# Designing a nanobody against a Thermoactinomyces DUF6884 protein

The target is a DUF6884 domain-containing protein from Thermoactinomyces, possibly just one domain of it.

Target sequence: MKIAFVSCSKMKREIRCPACEMFTSALFRKAFSYCKDHYDQVYILSAHYGLLHEKQMIAPFDRAMRQLSASQRRDWAVRVHIQLLDQLRKQSIAWEEIELVAFYAGEDYRTFLIELFPETIPVVVPLAGLPIGKQLRFFKEQGY

Starting nanobody: EVQLVESGGGLVQAGGSLRLSCVASGIDSNLDGMAWYRQPPGNERDWVATIYYDYTKYADSVKGRFTVSRDNAKNTLYLQMNSLEPEDTATYYCWDALENIWGQGTLVTVSS

Predicted structure:
């Protein structure tokens, strides 16, 4: 089983809706659609909500990861990790069934979270180091 | 409406042991996804340990010395702290990460 994490965007709808419909930036929409086709599970990372399942109904929010201190980002990562454990348990998925986790998310979202994964689970950051324009080009070249 | 109350802190000599308790109360309270944190005097809060059902993970600084456990019948989370060092001096907090609720803290002082 392969799991992908996609960070949210600043651009959001103004109404309560499913998490996958909340974020309106081109980068989010392309990354989310790409991950839906290439991974078994896709979760959305939010500074406000932590870990979001794509169908979770959420209200719009104004909190961003850059507003959090390093200490707050560490707390956030621990919460996201526990939320993931809870999601996997609710689906009867064991850690040993996870083949790989992939991050389509900036350093603010992924740095402390990656440290919490067991070394037995491979972690990849496929677009690491690419500026937004090159990330968008990657998705466009894949048909997104 | 979960409430968390830590207890068991106190003064202990280096090399000693303490067991901290975190009692959860309130409607629908449970201890499924919990963490222990500590805040040394004058410093930021540091993560100590996570427990989710049978899953546990520890910070490197406490690995092998601290053990987190749970008694569901008593709705109580424990932190067993062995081989205590002066650097373990801090206020210890339990945190229900799923509900995002913190306890009030219990002070541990480790003397030389």
């Amino acid at each position: 089983m392969k799991i992908a994490f996609v960070s949210c965007s600043k651009m959001k709808r103004e109404i309560r809706c499913p998490a996958c419909e909340m974020f309106t930036s081109a980068l989010f929409r392309k990354a989310f659609s790409y991950c839906k086709d290439h991974y078994d599970q896709v979760y959305i990372l939010s500074a406000h909500y932590g870990l979001l399942h794509e169908k979770q109904m959420i209200a719009p929010f104004d909190r961003a990861m850059r507003q959090l201190s390093a200490s707050q980002r560490r707390d956030w990562a621990v919460r996201v990790h526990i939320q993931l454990l809870d999601q996997l348990r609710k689906q009867s998925i064991a850690w040993e069934e996870i083949e790989l986790v992939a991050f389509y998310a900036g350093e603010d979202y992924r740095t402390f979270l990656i440290e919490l994964f067991p070394e037995t689970i491979p972690v990849v950051v496929p677009l690491a180091g690419l500026p937004i324009g090159k990330q968008l080009r990657f998705f466009k070249e894949q048909g997104y | 409406e979960v409430q968390l109350v830590e207890s068991g802190g106190g003064l202990v000599q280096a090399g000693g042991s303490l067991r901290l308790s975190c009692v959860a109360s309130g409607i629908d309270s449970n201890l499924d996804g919990m963490a222990w944190y500590r805040q040394p005097p004058g410093n930021e809060r540091d993560w100590v340990a996570t427990i989710y059902y049978d899953y546990t993970k520890y910070a490197d600084s406490v690995k092998g010395r601290f053990t987190v456990s749970r008694d569901n019948a008593k709705n109580t989370l424990y932190l067993q702290m062995n081989s205590l060092e002066p650097e373990d001096t801090a206020t210890y907090y339990c945190w229900d990460a799923l509900e995002n609720i913190w306890g009030q803290g219990t002070l541990v002082t480790v003397s030389s």

The site is mostly helical, with the target's nonpolar V78, I82 and L85 lying among its charged D75, R79, D86 and R89. The nanobody meets it with its CDR2 and CDR3 loops and part of its framework.

Numbering is sequential along each chain, not by an antibody scheme, and residues are the binder's unless labelled as the target's. All structures and outcomes here are computed, not measured. Each mutant is compared with the reference, the best design so far.

## K57->Y

Problem: K57 in CDR2 rests against target L116. What happens with tyrosine there?

Solution: The predicted loss is large. No reliable pose emerges, so contacts cannot explain it.

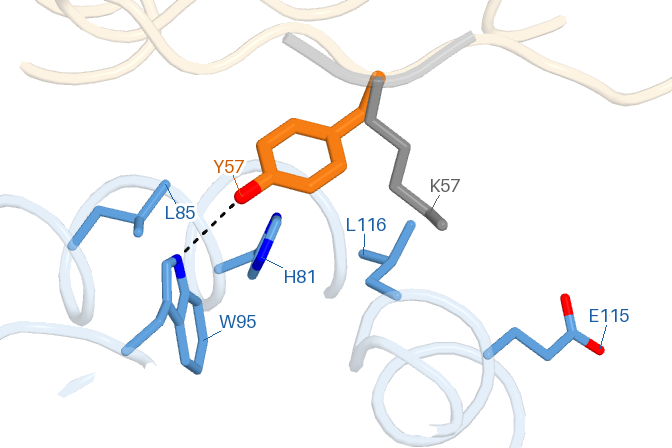
K57->Y near target H81, L85, W95 and L116, with the old side chain gray, the new one orange and target residues blue. The close-ups each come from a single predicted structure, whose polar contacts are dashed; the description keeps to bonds found in a majority of the models.

## Y53->H

Problem: Y53 in CDR2 lies against target R89. How does histidine's smaller ring compare?

Solution: The mutant is predicted to bind better and becomes the reference. H53 keeps the packing and adds a hydrogen bond to target R89, probably the source of the gain in this setting.

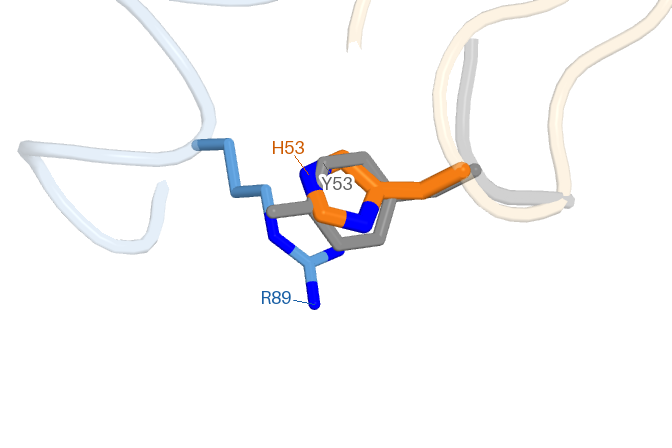
Y53->H beside target R89.

## D28->N

Problem: D28 in CDR1 has no lasting target contact. Does removing its charge matter?

Solution: Predicted binding is essentially unchanged, and D28 stays. Asparagine makes no steady contact either, which likely explains the indifference.

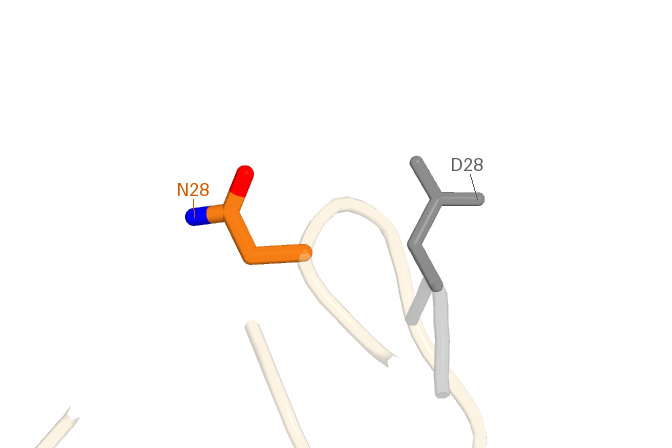
D28->N, with no target residue close enough to draw.

## L98->M

Problem: L98 in CDR3 touches target I82, Q83 and D86, and makes a backbone hydrogen bond to target R79. What does methionine do?

Solution: The modelled interaction gets weaker, so L98 stays. Methionine keeps the packing partners but loses the hydrogen bond, perhaps because the loop settles differently.

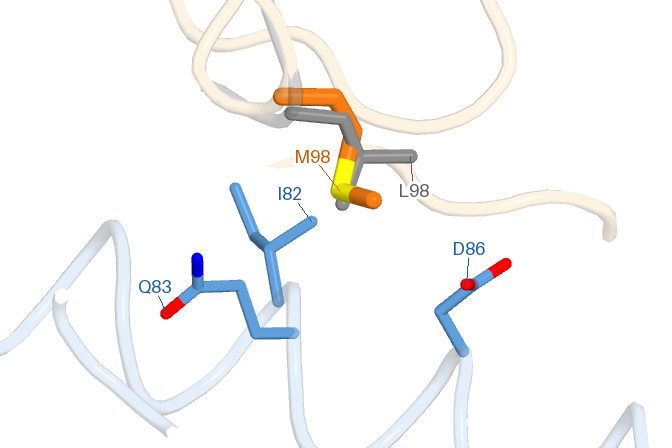
L98->M with target I82, Q83 and D86.

## Y55->E

Problem: Y55 in CDR2 leans on target H81 and L85. How does glutamate fare?

Solution: It brings a predicted loss and is dropped. E55 hydrogen-bonds to target W95, and R45 gains a backbone hydrogen bond to target S71, but these apparently cannot replace the ring's packing.

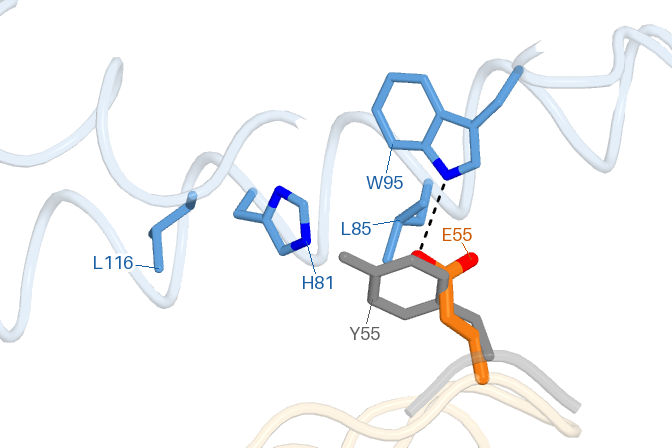
Y55->E near target H81, L85 and W95.

## Y52->N

Problem: Y52 in CDR2 covers target L85, D86 and R89, hydrogen-bonding to the aspartate. What if it becomes asparagine?

Solution: This mutant is predicted to bind far worse and is set aside. Its pose is uncertain, though asparagine may be too short to both pack and reach target D86.

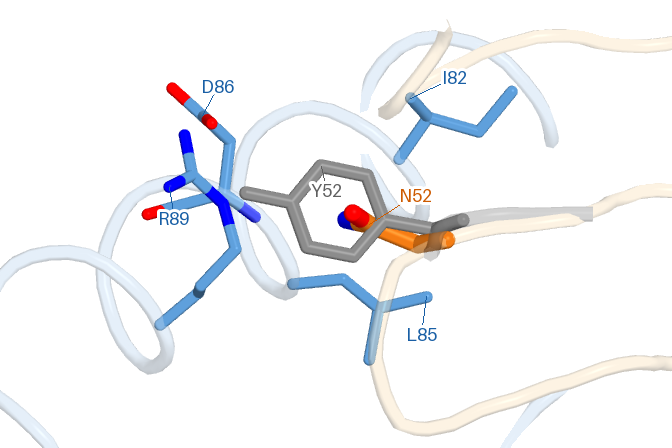
Y52->N facing target I82, L85, D86 and R89.

## A35->I, Y55->I, W95->L and A97->L

Problem: A35 in CDR1 grazes target V78 and I82, while Y55 touches target H81 and L85. In CDR3, W95 covers target D75, V78 and R79, and A97 meets target R79 and I82, with a backbone hydrogen bond to the arginine. How do branched aliphatic replacements fare?

Solution: The modelled interaction gets much weaker, and none is kept. No dependable pose forms. Crowding at the alanine positions or the missing rings could be responsible.

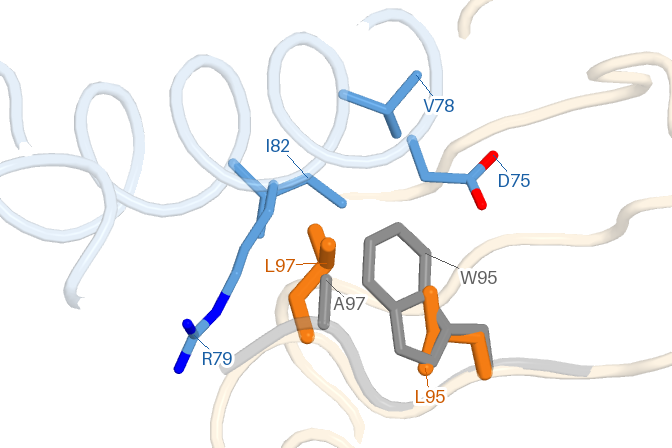
A97->L and W95->L laid onto the earlier design's pose, near target D75, V78, R79 and I82.

## K57->E

Problem: K57 contacts target L116. What follows from reversing its charge?

Solution: A predicted loss follows, leaving the reference as it is. E57 holds no steady contact, suggesting that a shorter, acidic side chain suits this nonpolar neighbor poorly.

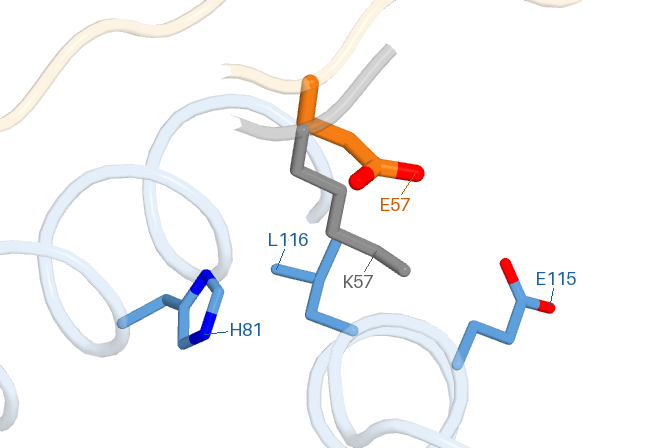
K57->E near target H81, E115 and L116.

## G33->R, H53->D, K57->N and N100->W

Problem: G33 in CDR1 brushes target I82, H53 hydrogen-bonds to target R89, K57 touches target L116, and N100 in CDR3 meets target R79. What do these substitutions do together?

Solution: They give a large predicted loss and are discarded. The binder cannot be placed reliably. Arginine may not fit where glycine sits, but this mutant isolates no cause.

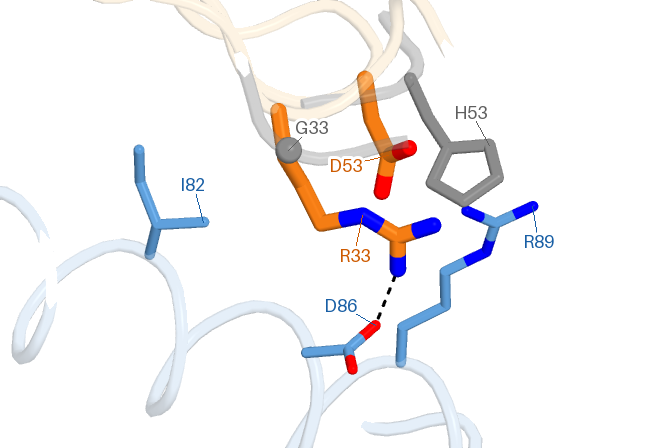
G33->R and H53->D with target I82, D86 and R89.

## N100->A

Problem: N100 lies against target R79. What does trimming it to alanine do?

Solution: Binding is predicted to be worse, so N100 remains. Alanine hardly reaches the arginine, and the reduced packing plausibly accounts for the loss.

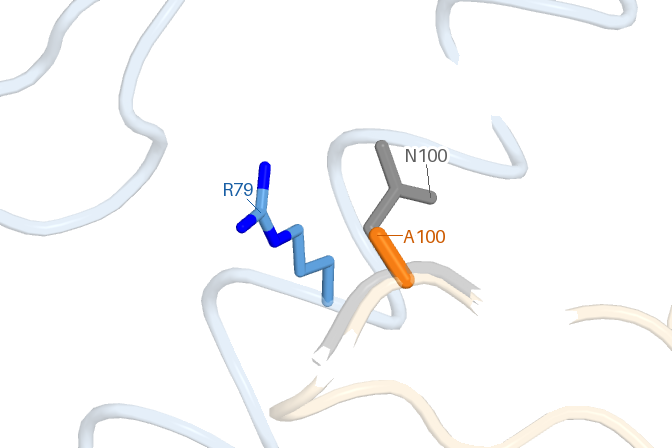
N100->A beside target R79.

## K57->F

Problem: K57 still rests on target L116. How does phenylalanine compare?

Solution: The modelled interaction gets stronger, and F57 enters the reference. Its ring settles against target H81, L85 and W95. Y55 leaves target H81 and hydrogen-bonds to target E96 and the backbone of target W95, while N100 loses its contact with target R79.

A nonpolar ring seems to suit this patch. Tyrosine differs only by a hydroxyl, so its poor showing may reflect a lack of room, or of a partner, for that group.

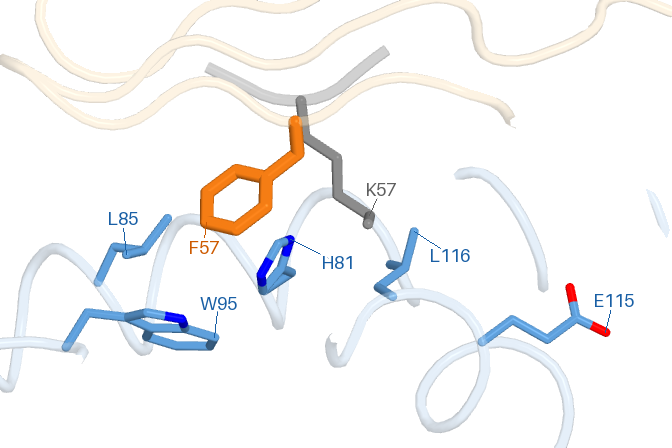
K57->F among target H81, L85, W95 and L116.

## T50->G, Y52->H, Y55->V and L98->F

Problem: T50 in CDR2 touches target I82, Y52 hydrogen-bonds to target D86, Y55 to target W95 and E96, and L98 meets target I82 and Q83. What happens when all four change?

Solution: The mutant is predicted to bind much worse, and the reference stands. H52 keeps the bond to target D86, but G50 loses contact, V55 retains only target L85, and F98 only target I82. F57 leaves target W95, and A97 loses its backbone hydrogen bond. Together these losses probably outweigh a new salt bridge from D46 to target R74.

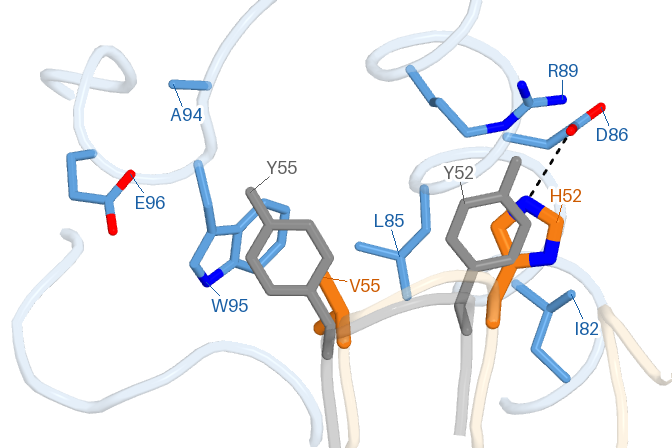
Y52->H and Y55->V near target L85, D86, W95 and E96.

## A35->V, Y52->K, D54->E and L98->M

Problem: A35 grazes target V78, Y52 covers target L85, D86 and R89, D54 in CDR2 has no steady partner, and L98 touches target I82 and Q83. How does this combination fare?

Solution: It yields a predicted gain and becomes the reference. V35 packs against target V78, and M98 keeps leucine's partners. K52 lies along target I82 and L85 and forms a salt bridge with target D86, while E54 forms another with target R89. H53 shifts its hydrogen bond from target R89 to target D86.

Complementary charges are a plausible reason, but no substitution can be credited individually, and L98->M was unfavorable alone in an earlier reference.

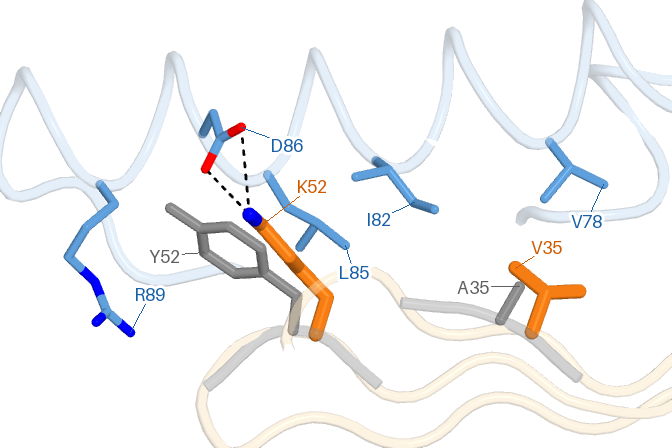
Y52->K and A35->V with target V78, I82, L85, D86 and R89.

## G33->I

Problem: G33 only skims target I82. What does adding isoleucine's side chain do?

Solution: A large predicted loss results, so glycine stays. There is no trustworthy pose to inspect, but the position may lack room or need glycine's flexibility, consistent with the mutant containing R33.

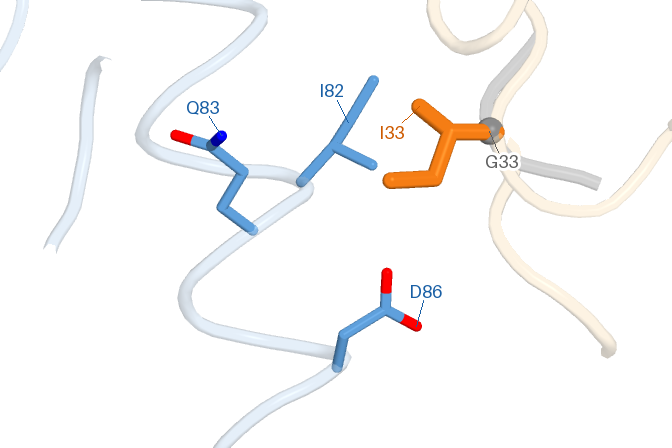
G33->I near target I82, Q83 and D86.

## H53->Y

Problem: H53 now hydrogen-bonds to target D86 and touches target R89. What happens if tyrosine returns?

Solution: Predicted binding is about level, and H53 is retained. Y53 preserves both interactions and also packs against target L85. Histidine's earlier advantage may have depended on its bond to target R89, which this reference already lacks.

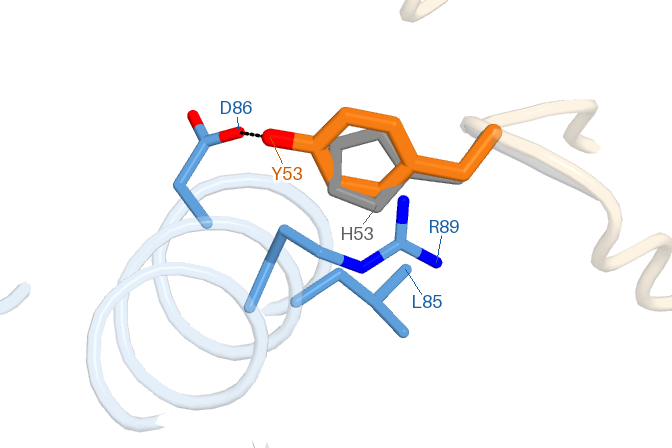
H53->Y beside target L85, D86 and R89.

## V35->A, K52->Y, H53->Y and F57->L

Problem: V35 touches target V78, K52 and H53 engage target D86, and F57 covers target H81, L85 and W95. What comes of three reversions plus leucine at 57?

Solution: The modelled interaction gets far weaker, and the mutant is dropped. A35 scarcely reaches target V78, Y53 touches only target R89, and L57 only target H81. Y52 hydrogen-bonds to target D86, but both CDR2 salt bridges and Y55's hydrogen bonds disappear. The cause is probably shared.

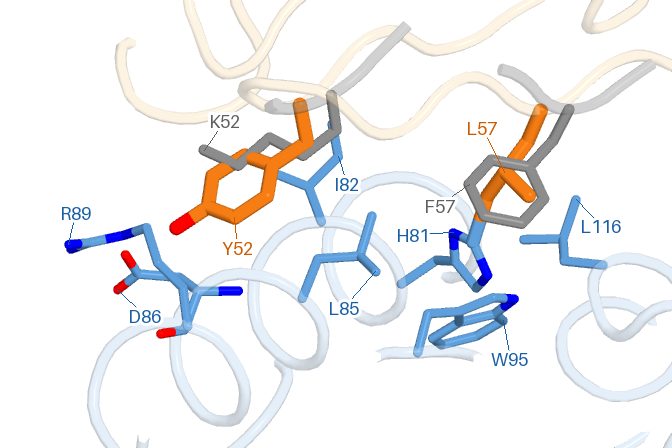
K52->Y and F57->L near target H81, L85, D86, R89 and W95.

## The resulting design

The best design carries A35->V, Y52->K, Y53->H, D54->E, K57->F and L98->M. It is predicted to bind far better than the start, with a confidently modelled interface.

Final sequence: EVQLVESGGGLVQAGGSLRLSCVASGIDSNLDGMVWYRQPPGNERDWVATIKHEYTFYADSVKGRFTVSRDNAKNTLYLQMNSLEPEDTATYYCWDAMENIWGQGTLVTVSS

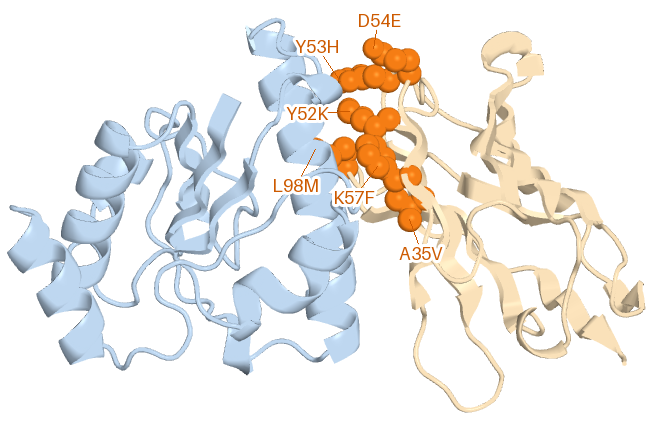
The final complex, with the target pale blue, the binder pale orange and side chains that differ from the start as orange spheres.

## What this target wants

The predictions favor packing along the target's helix: V35, W47 and W95 against target V78, T50 and M98 against target I82, and a nonpolar ring at 57 against target H81, L85 and W95. Around that core they favor opposite charges, pairing R45, K52 and E54 with target D75, D86 and R89 respectively. Y37 and Y55 add hydrogen bonds, and position 53 accepts histidine or tyrosine in the final setting. V35, K52, E54 and M98 are supported only as a group.

The predictions disfavor bulk at 33, asparagine at 52, losing the ring at 55, tyrosine or glutamate at 57 and, in the setting tried, alanine at 100.